Fitting a nanobody to a pyrroline-5-carboxylate reductase domain protein

A surface that mixes hydrocarbon with charge poses a double problem: a binder must cover the nonpolar groups without stranding the polar ones away from water. This site, on a pyrroline-5-carboxylate reductase catalytic N-terminal domain-containing protein from Enterobacterales, sets helical leucines and alanines beside aspartate and arginine, with strands and loops alongside.

The target sequence is: MKRTGILGLDALTEALVRDLFLADPDAQVFLSPGTGERAQRLSQEFPCWTLEDPQALVDEVDVLIISSDAASRPELYDRVQLRRALNLVSLVPEVSSQALRKCFRQAE

The binder, a nanobody of 116 residues, starts as: QLQLVESGGGLVQAGGSLRLSCTASGSVLSMGWFRQGPGKEREFVAYIFVLSGDKYYADSVKGRFTISRDNAKNTLYLQMNSLKSEDTAVYYCAALILLDKLYQVWGKGTRVTVSS

Predicted complex (target, then binder):
Amino acid sequence: MKRTGILGLDALTEALVRDLFLADPDAQVFLSPGTGERAQRLSQEFPCWTLEDPQALVDEVDVLIISSDAASRPELYDRVQLRRALNLVSLVPEVSSQALRKCFRQAE
Amino acid sequence: QLQLVESGGGLVQAGGSLRLSCTASGSVLSMGWFRQGPGKEREFVAYIFVLSGDKYYADSVKGRFTISRDNAKNTLYLQMNSLKSEDTAVYYCAALILLDKLYQVWGKGTRVTVSS
């Protein structure tokens, strides 16, 4: 089973994590940041990993899901490189996955 | 390979209603509707998680649009009431599927035009 990364938590991404574990109890889910009420709640209920560094999260996972809050932080785009093989999924109302990927630095 | 087929788009007067459908060819984890208006980026409209049944709506459509799903037909619906010219867009069905990893799949879209 491939690894799923959640960069930032809101109501929609928390619901996705819950739904994923309902569908696959052996899901490998990594959260960044690991602080805050939603991340702590999820880690108490499910075997999620937490990573403080967004780049460490991106390097660990095969699929990256970005919350609206995380997508609005400009420092993220300067600090984080996305490799071409990484599958980026956006559920953010304001920004498409294609537009988000263009904002990040690219690596092979 | 999962296929998503939308239908139900068309021309409608402001204040009118339309019902969009999206049929998936296989099992999905979650489904939703997105739209892209003229000269705009694609935006979230509504989303449903299949196992929990939880539903989410963009603020701009709350109270006017209703997402629902017929699990037996593997079909997602969007009931759009009290349509406004601002709702004019191509509406896309999207789904998350769980195989060896999560995949996001998109339909081809169905056009909705709201005239005054």

All structures and binding outcomes here are computed predictions, not measurements. Numbering runs sequentially along each chain and follows no antibody scheme. Every mutation is in the binder, and each step is made on and compared with the baseline, the best design so far.

The first step is Lys101Ile, at a lysine resting against target Lys2 and Val63. Predicted affinity is essentially unchanged, and the baseline stands. Isoleucine touches the same pair, suggesting that this contact needs no positive charge.

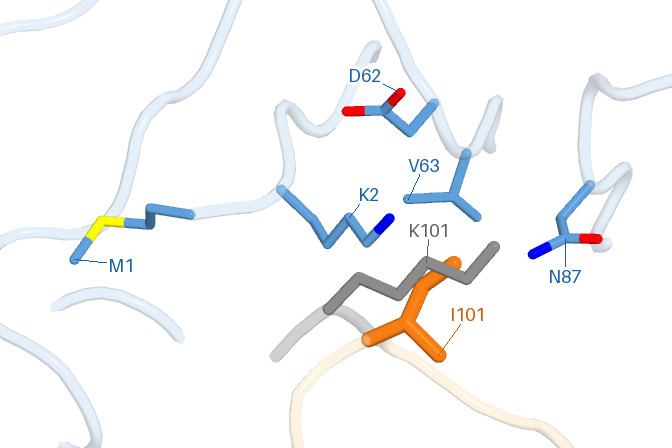
Lys101Ile near target Lys2 and Val63, with the old side chain gray, the new one orange and target residues blue. Here and below, any dashes link polar atoms that lie close in one sampled model; the text follows the consensus of the predictions, so the two can differ.

Phe49Trp and Asp100Ala come together. Phe49 lies against target Leu12, Ala15, Leu16 and Asp19, while Asp100 shares a backbone hydrogen bond with target Lys2. The pair is predicted to diminish binding greatly. No reliable pose emerges; the larger ring may crowd the helix, but either mutation could be responsible.

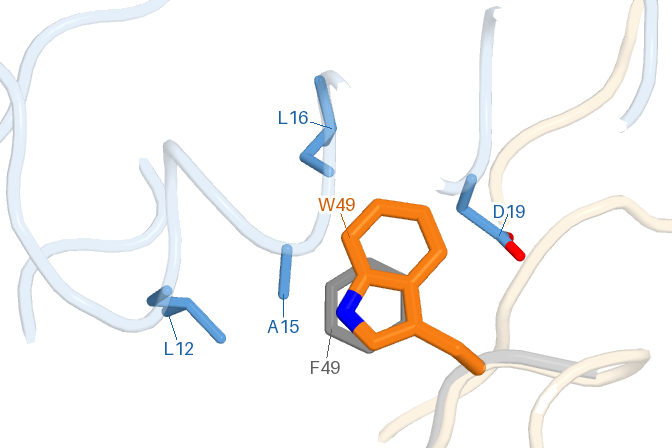
Phe49Trp, overlaid on the earlier pose, with target Leu12, Ala15, Leu16 and Asp19.

Next are Ser52Ile and Leu96Val, where the serine grazes target Asp19 and the leucine contacts target Leu16. This variant is predicted to bind more tightly and becomes the baseline. Ile52 covers target Ala15, Arg18 and Asp19, and the backbone of binder residues 50 to 52 now hydrogen-bonds to that aspartate. Val96 makes only light contact, so the better-seated loop is the likelier cause, although neither mutation is tested alone.

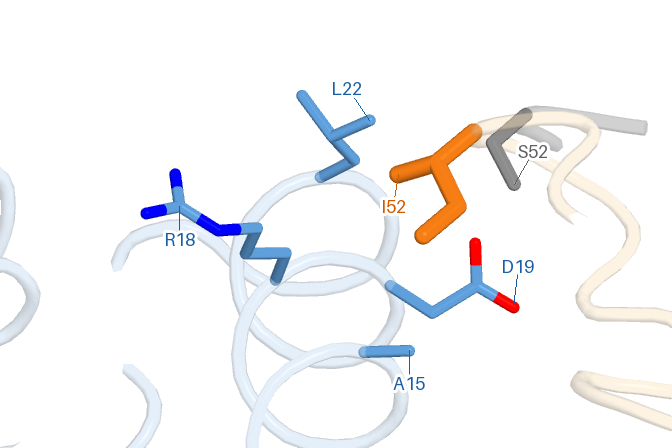
Ser52Ile with target Ala15, Arg18, Asp19 and Leu22.

Gln104Glu alters a glutamine that touches target Val89 and hydrogen-bonds to the backbone of target Ser90. Predicted affinity holds about level, so glutamine stays. Glutamate keeps both contacts and adds a hydrogen bond to target Ser97, perhaps offset by the cost of taking a charge out of water.

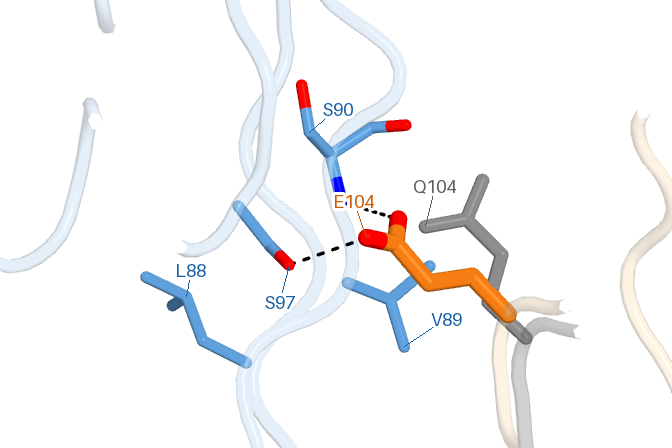
Gln104Glu with target Val89, Ser90 and Ser97.

Leu29Glu replaces a leucine lying on target Asp19 and Leu20. Predicted affinity is far lower, and the binder cannot be placed with confidence. A carboxylate here would probably sacrifice nonpolar contact and repel the aspartate.

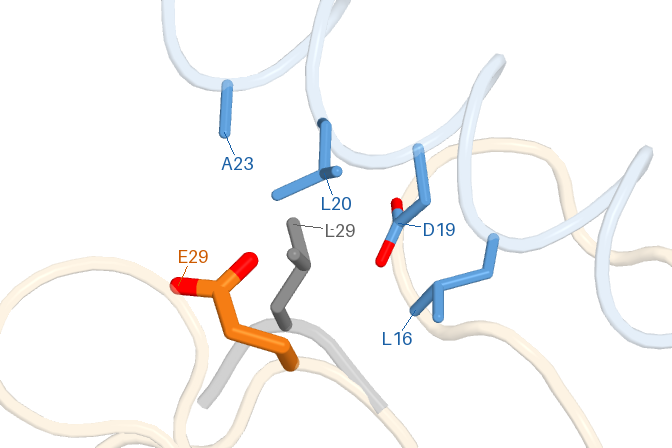
Leu29Glu with target Leu16, Asp19, Leu20 and Ala23.

Ser30Arg is paired with Lys101Asn. The serine brushes target Leu16 and Asp19, and the lysine meets target Lys2. The variant is predicted to bind much more weakly and has no dependable pose. Since position 101 tolerated isoleucine, the bulky arginine is suspect, but asparagine may also contribute.

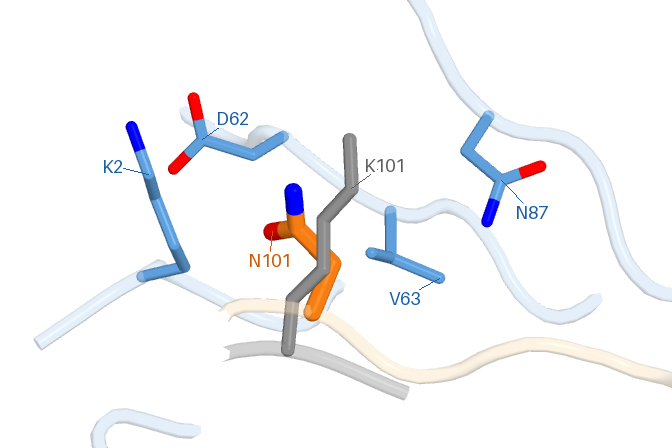
Lys101Asn, overlaid on the earlier pose, with target Lys2, Val63 and Asn87.

Val50His and Leu98Lys change a valine whose backbone bonds to target Asp19 and a leucine that touches target Leu20. Together they are predicted to diminish binding sharply. Lys98 still reaches that leucine and gains a salt bridge to target Asp24, but His50 loses the backbone bond. The ion pair may be poor compensation for disturbing the loop.

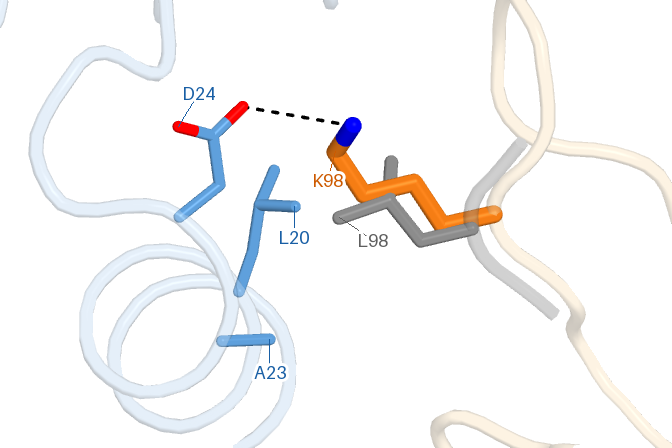
Leu98Lys with target Leu20, Ala23 and Asp24.

Leu51Lys comes with Tyr103Ser. Leu51 lies across target Asp19, Leu22 and Ala23, whereas Tyr103 only skims target Asn87. Predicted affinity is lower. Both replacements keep the same partners, so the contacts do not explain the loss.

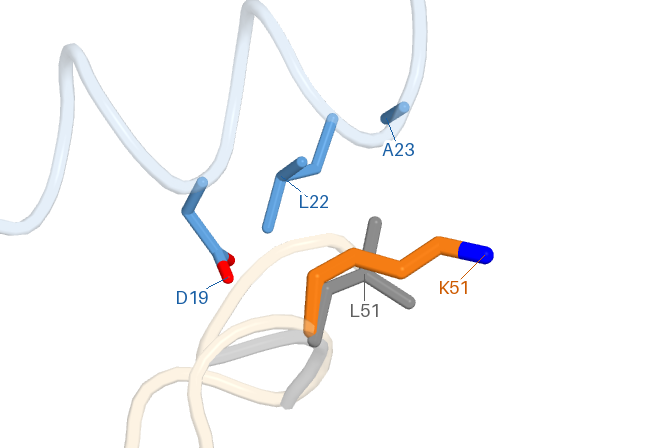
Leu51Lys with target Asp19, Leu22 and Ala23.

Ile52Asp exchanges the isoleucine covering target Ala15, Arg18 and Asp19. The design is predicted to bind far more weakly, and its placement is uncertain. Lost nonpolar cover and repulsion from target Asp19 plausibly outweigh any attraction to the arginine.

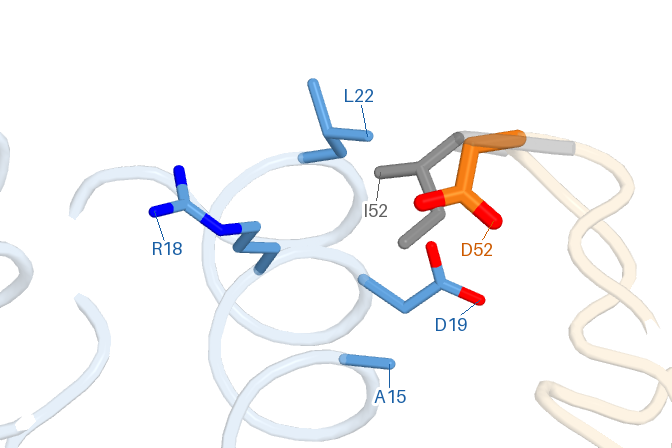
Ile52Asp with target Ala15, Arg18, Asp19 and Leu22.

Leu102Phe enlarges a residue that contacts target Leu20 and bonds through its backbone to target Asn87. Predicted affinity is much lower, with no convincing pose. The rigid ring may not fit a space that accommodates branched leucine.

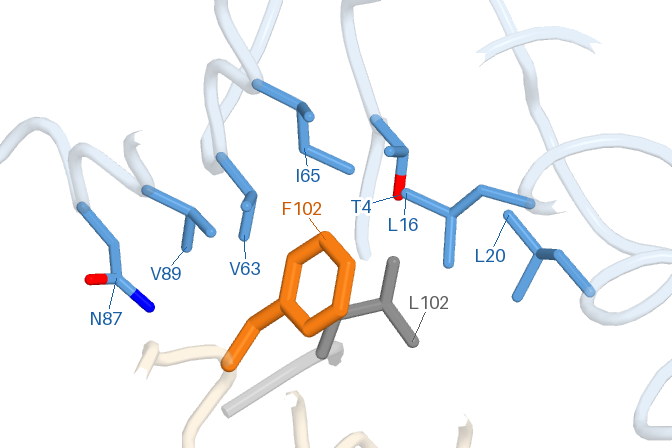
Leu102Phe with target Leu20, Val63, Ile65 and Asn87.

Met31Ser and Asp54Leu affect two residues with no steady hold on the target. They are predicted to boost binding, and both enter the baseline. Ser31 still lacks a consistent partner and Leu54 just reaches target Ala15; elsewhere, binder Leu29 gains target Leu16 while binder Tyr56 leaves target Ala15. The benefit may be indirect, through loop shape or removal of a negative charge, and cannot be assigned to either mutation.

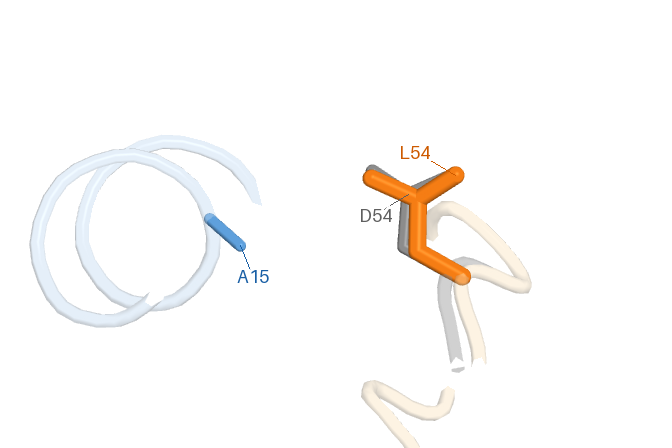
Asp54Leu with target Ala15.

Tyr56Val shortens a side chain resting on target Leu12. Predicted affinity is about the same, and tyrosine is retained. Valine scarcely reaches the leucine, implying that the full ring contact is dispensable.

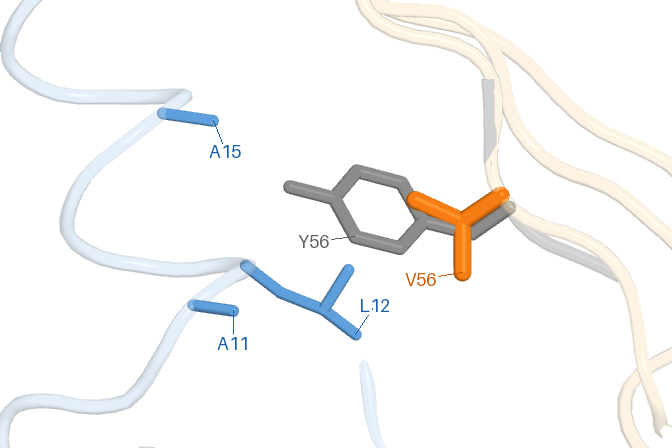
Tyr56Val with target Ala11, Leu12 and Ala15.

Ile52Ser and Gln104Met alter the isoleucine on target Ala15, Arg18 and Asp19 and the glutamine at target Val89 and Ser90. Predicted affinity is far lower. Ser52 hydrogen-bonds to the aspartate but gives up the packing, while Met104 keeps the valine contact without the bond to target Ser90. Both losses may matter.

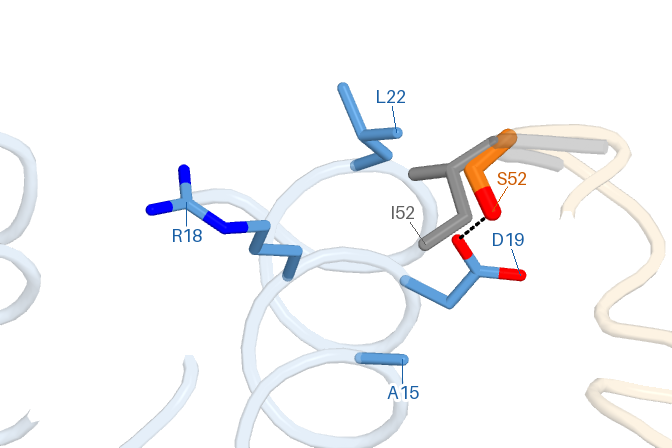
Ile52Ser with target Ala15, Arg18, Asp19 and Leu22.

Gln104Met is then combined with Leu54Ser, changing the same glutamine and the leucine that grazes target Ala15. This variant is predicted to bind more weakly. Ser54 has no steady contact, and Met104 touches target Val89 and Leu91 but again lacks the hydrogen bond. The milder decline suggests that Ile52 matters more than Leu54.

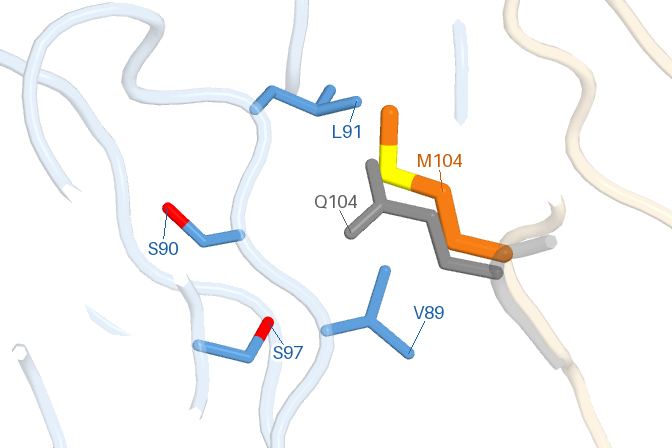
Gln104Met with target Val89, Ser90, Leu91 and Ser97.

Leu51Tyr and Tyr56Gly replace the leucine on target Asp19, Leu22 and Ala23 and the tyrosine on target Leu12. The combination is predicted to diminish binding greatly. Tyr51 preserves its predecessor's contacts, while Gly56 loses touch. Since valine was tolerated at 56, glycine's flexibility or the added bulk at 51 seems likelier to blame than the missing ring.

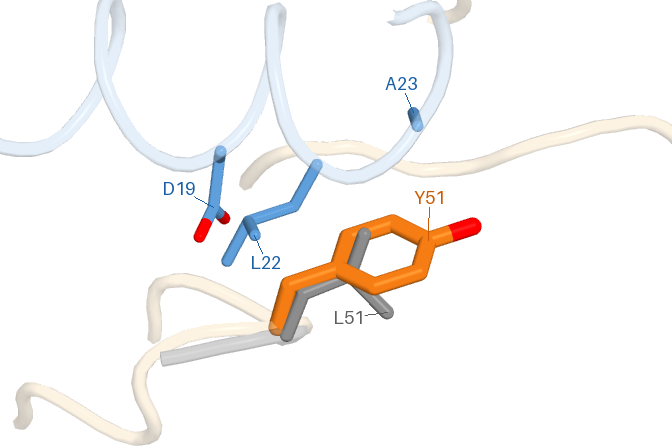
Leu51Tyr with target Asp19, Leu22 and Ala23.

Phe49Met removes the ring that spans target Leu12, Ala15 and Leu16. Predicted affinity is lower. Methionine reaches the same residues, but its flexible chain probably fills the space less well than a flat ring.

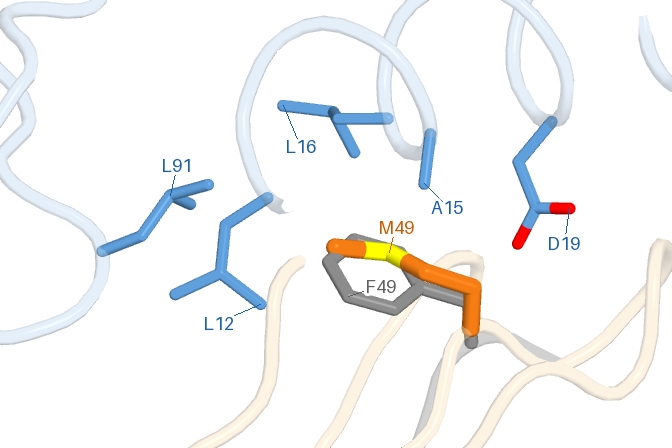
Phe49Met with target Leu12, Ala15, Leu16 and Leu91.

Phe49Glu and Gln104Tyr change that ring along with the glutamine bonded to target Ser90. The design is predicted to bind much more weakly, and no trustworthy pose is found. Burying a carboxylate among leucines should be costly, though the tyrosine may add to the loss.

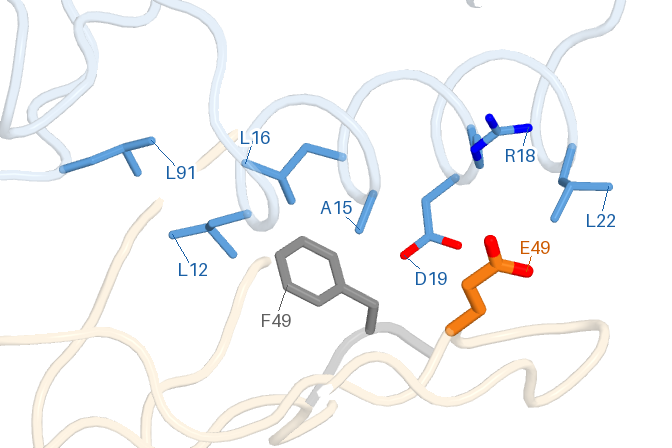
Phe49Glu with target Leu12, Ala15, Leu16 and Asp19.

Phe49Leu puts a branched side chain in place of the ring on target Leu12, Ala15 and Leu16. Predicted affinity is far lower, and the arrangement of the complex is uncertain. Taken with methionine, this suggests that the position depends on shape as well as hydrophobicity.

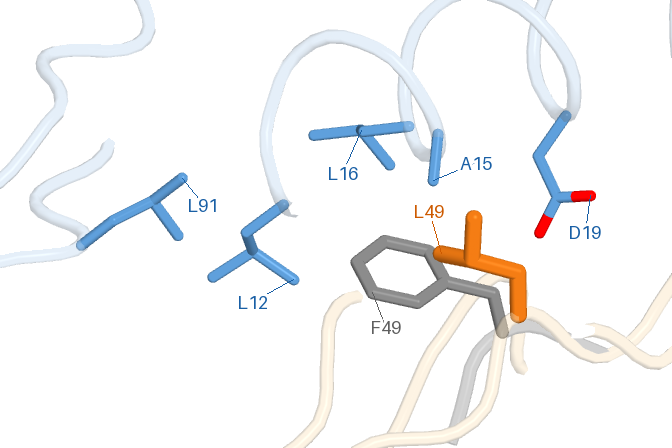
Phe49Leu with target Leu12, Ala15, Leu16 and Leu91.

Gln104Glu returns on the baseline carrying Ser31 and Leu54, where glutamine still meets target Val89 and Ser90. It is predicted to boost binding and is kept. Glutamate retains those contacts, lies against target Ser97 and hydrogen-bonds to both its backbone and its side chain. Binder Val96, Leu102 and Trp106 also gain contact with target Val89, Ile65 and Ser96, respectively. Fuller hydrogen bonding of the carboxylate may explain why a previously neutral mutation now helps.

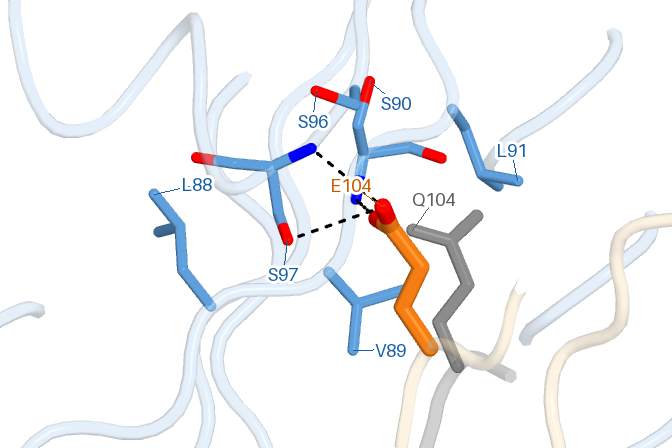
Gln104Glu with target Val89, Ser90, Ser96 and Ser97.

The best design carries Met31Ser, Ser52Ile, Asp54Leu, Leu96Val and Gln104Glu. Its interface is confidently modelled, and its predicted affinity is far higher than that of the starting nanobody.

Its sequence is: QLQLVESGGGLVQAGGSLRLSCTASGSVLSSGWFRQGPGKEREFVAYIFVLIGLKYYADSVKGRFTISRDNAKNTLYLQMNSLKSEDTAVYYCAAVILLDKLYEVWGKGTRVTVSS

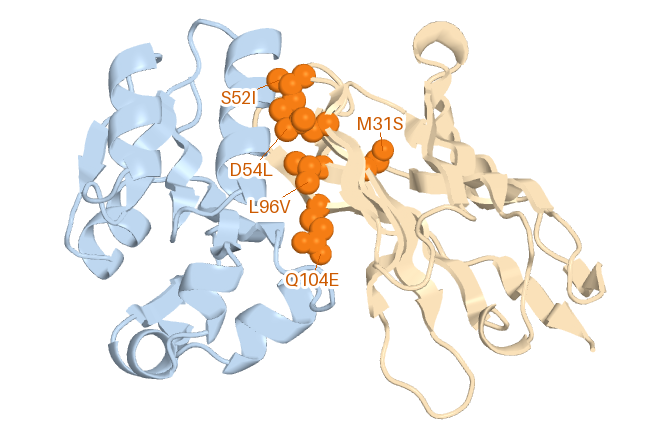
The final complex, with the target pale blue, the binder pale orange and side chains that differ from the start as orange spheres.

The predictions favor a binder that covers the target helix with well-fitted nonpolar side chains: phenylalanine at 49, isoleucine at 52 and leucine at 29 and 102. Leucine also appears preferable at 51, 54 and 98, though that evidence comes from paired mutations. The target's polar groups are met by hydrogen bonds, with the backbone of binder residues 50 to 52 engaging target Asp19 and, in the final background, binder Glu104 engaging target Ser90 and Ser97.

Binder positions 56 and 101 allow some latitude, accepting valine and isoleucine respectively. The predictions disfavor acidic side chains at 29 and 52 beside target Asp19, phenylalanine at 102, and every tested replacement of Phe49, including those that keep the position nonpolar.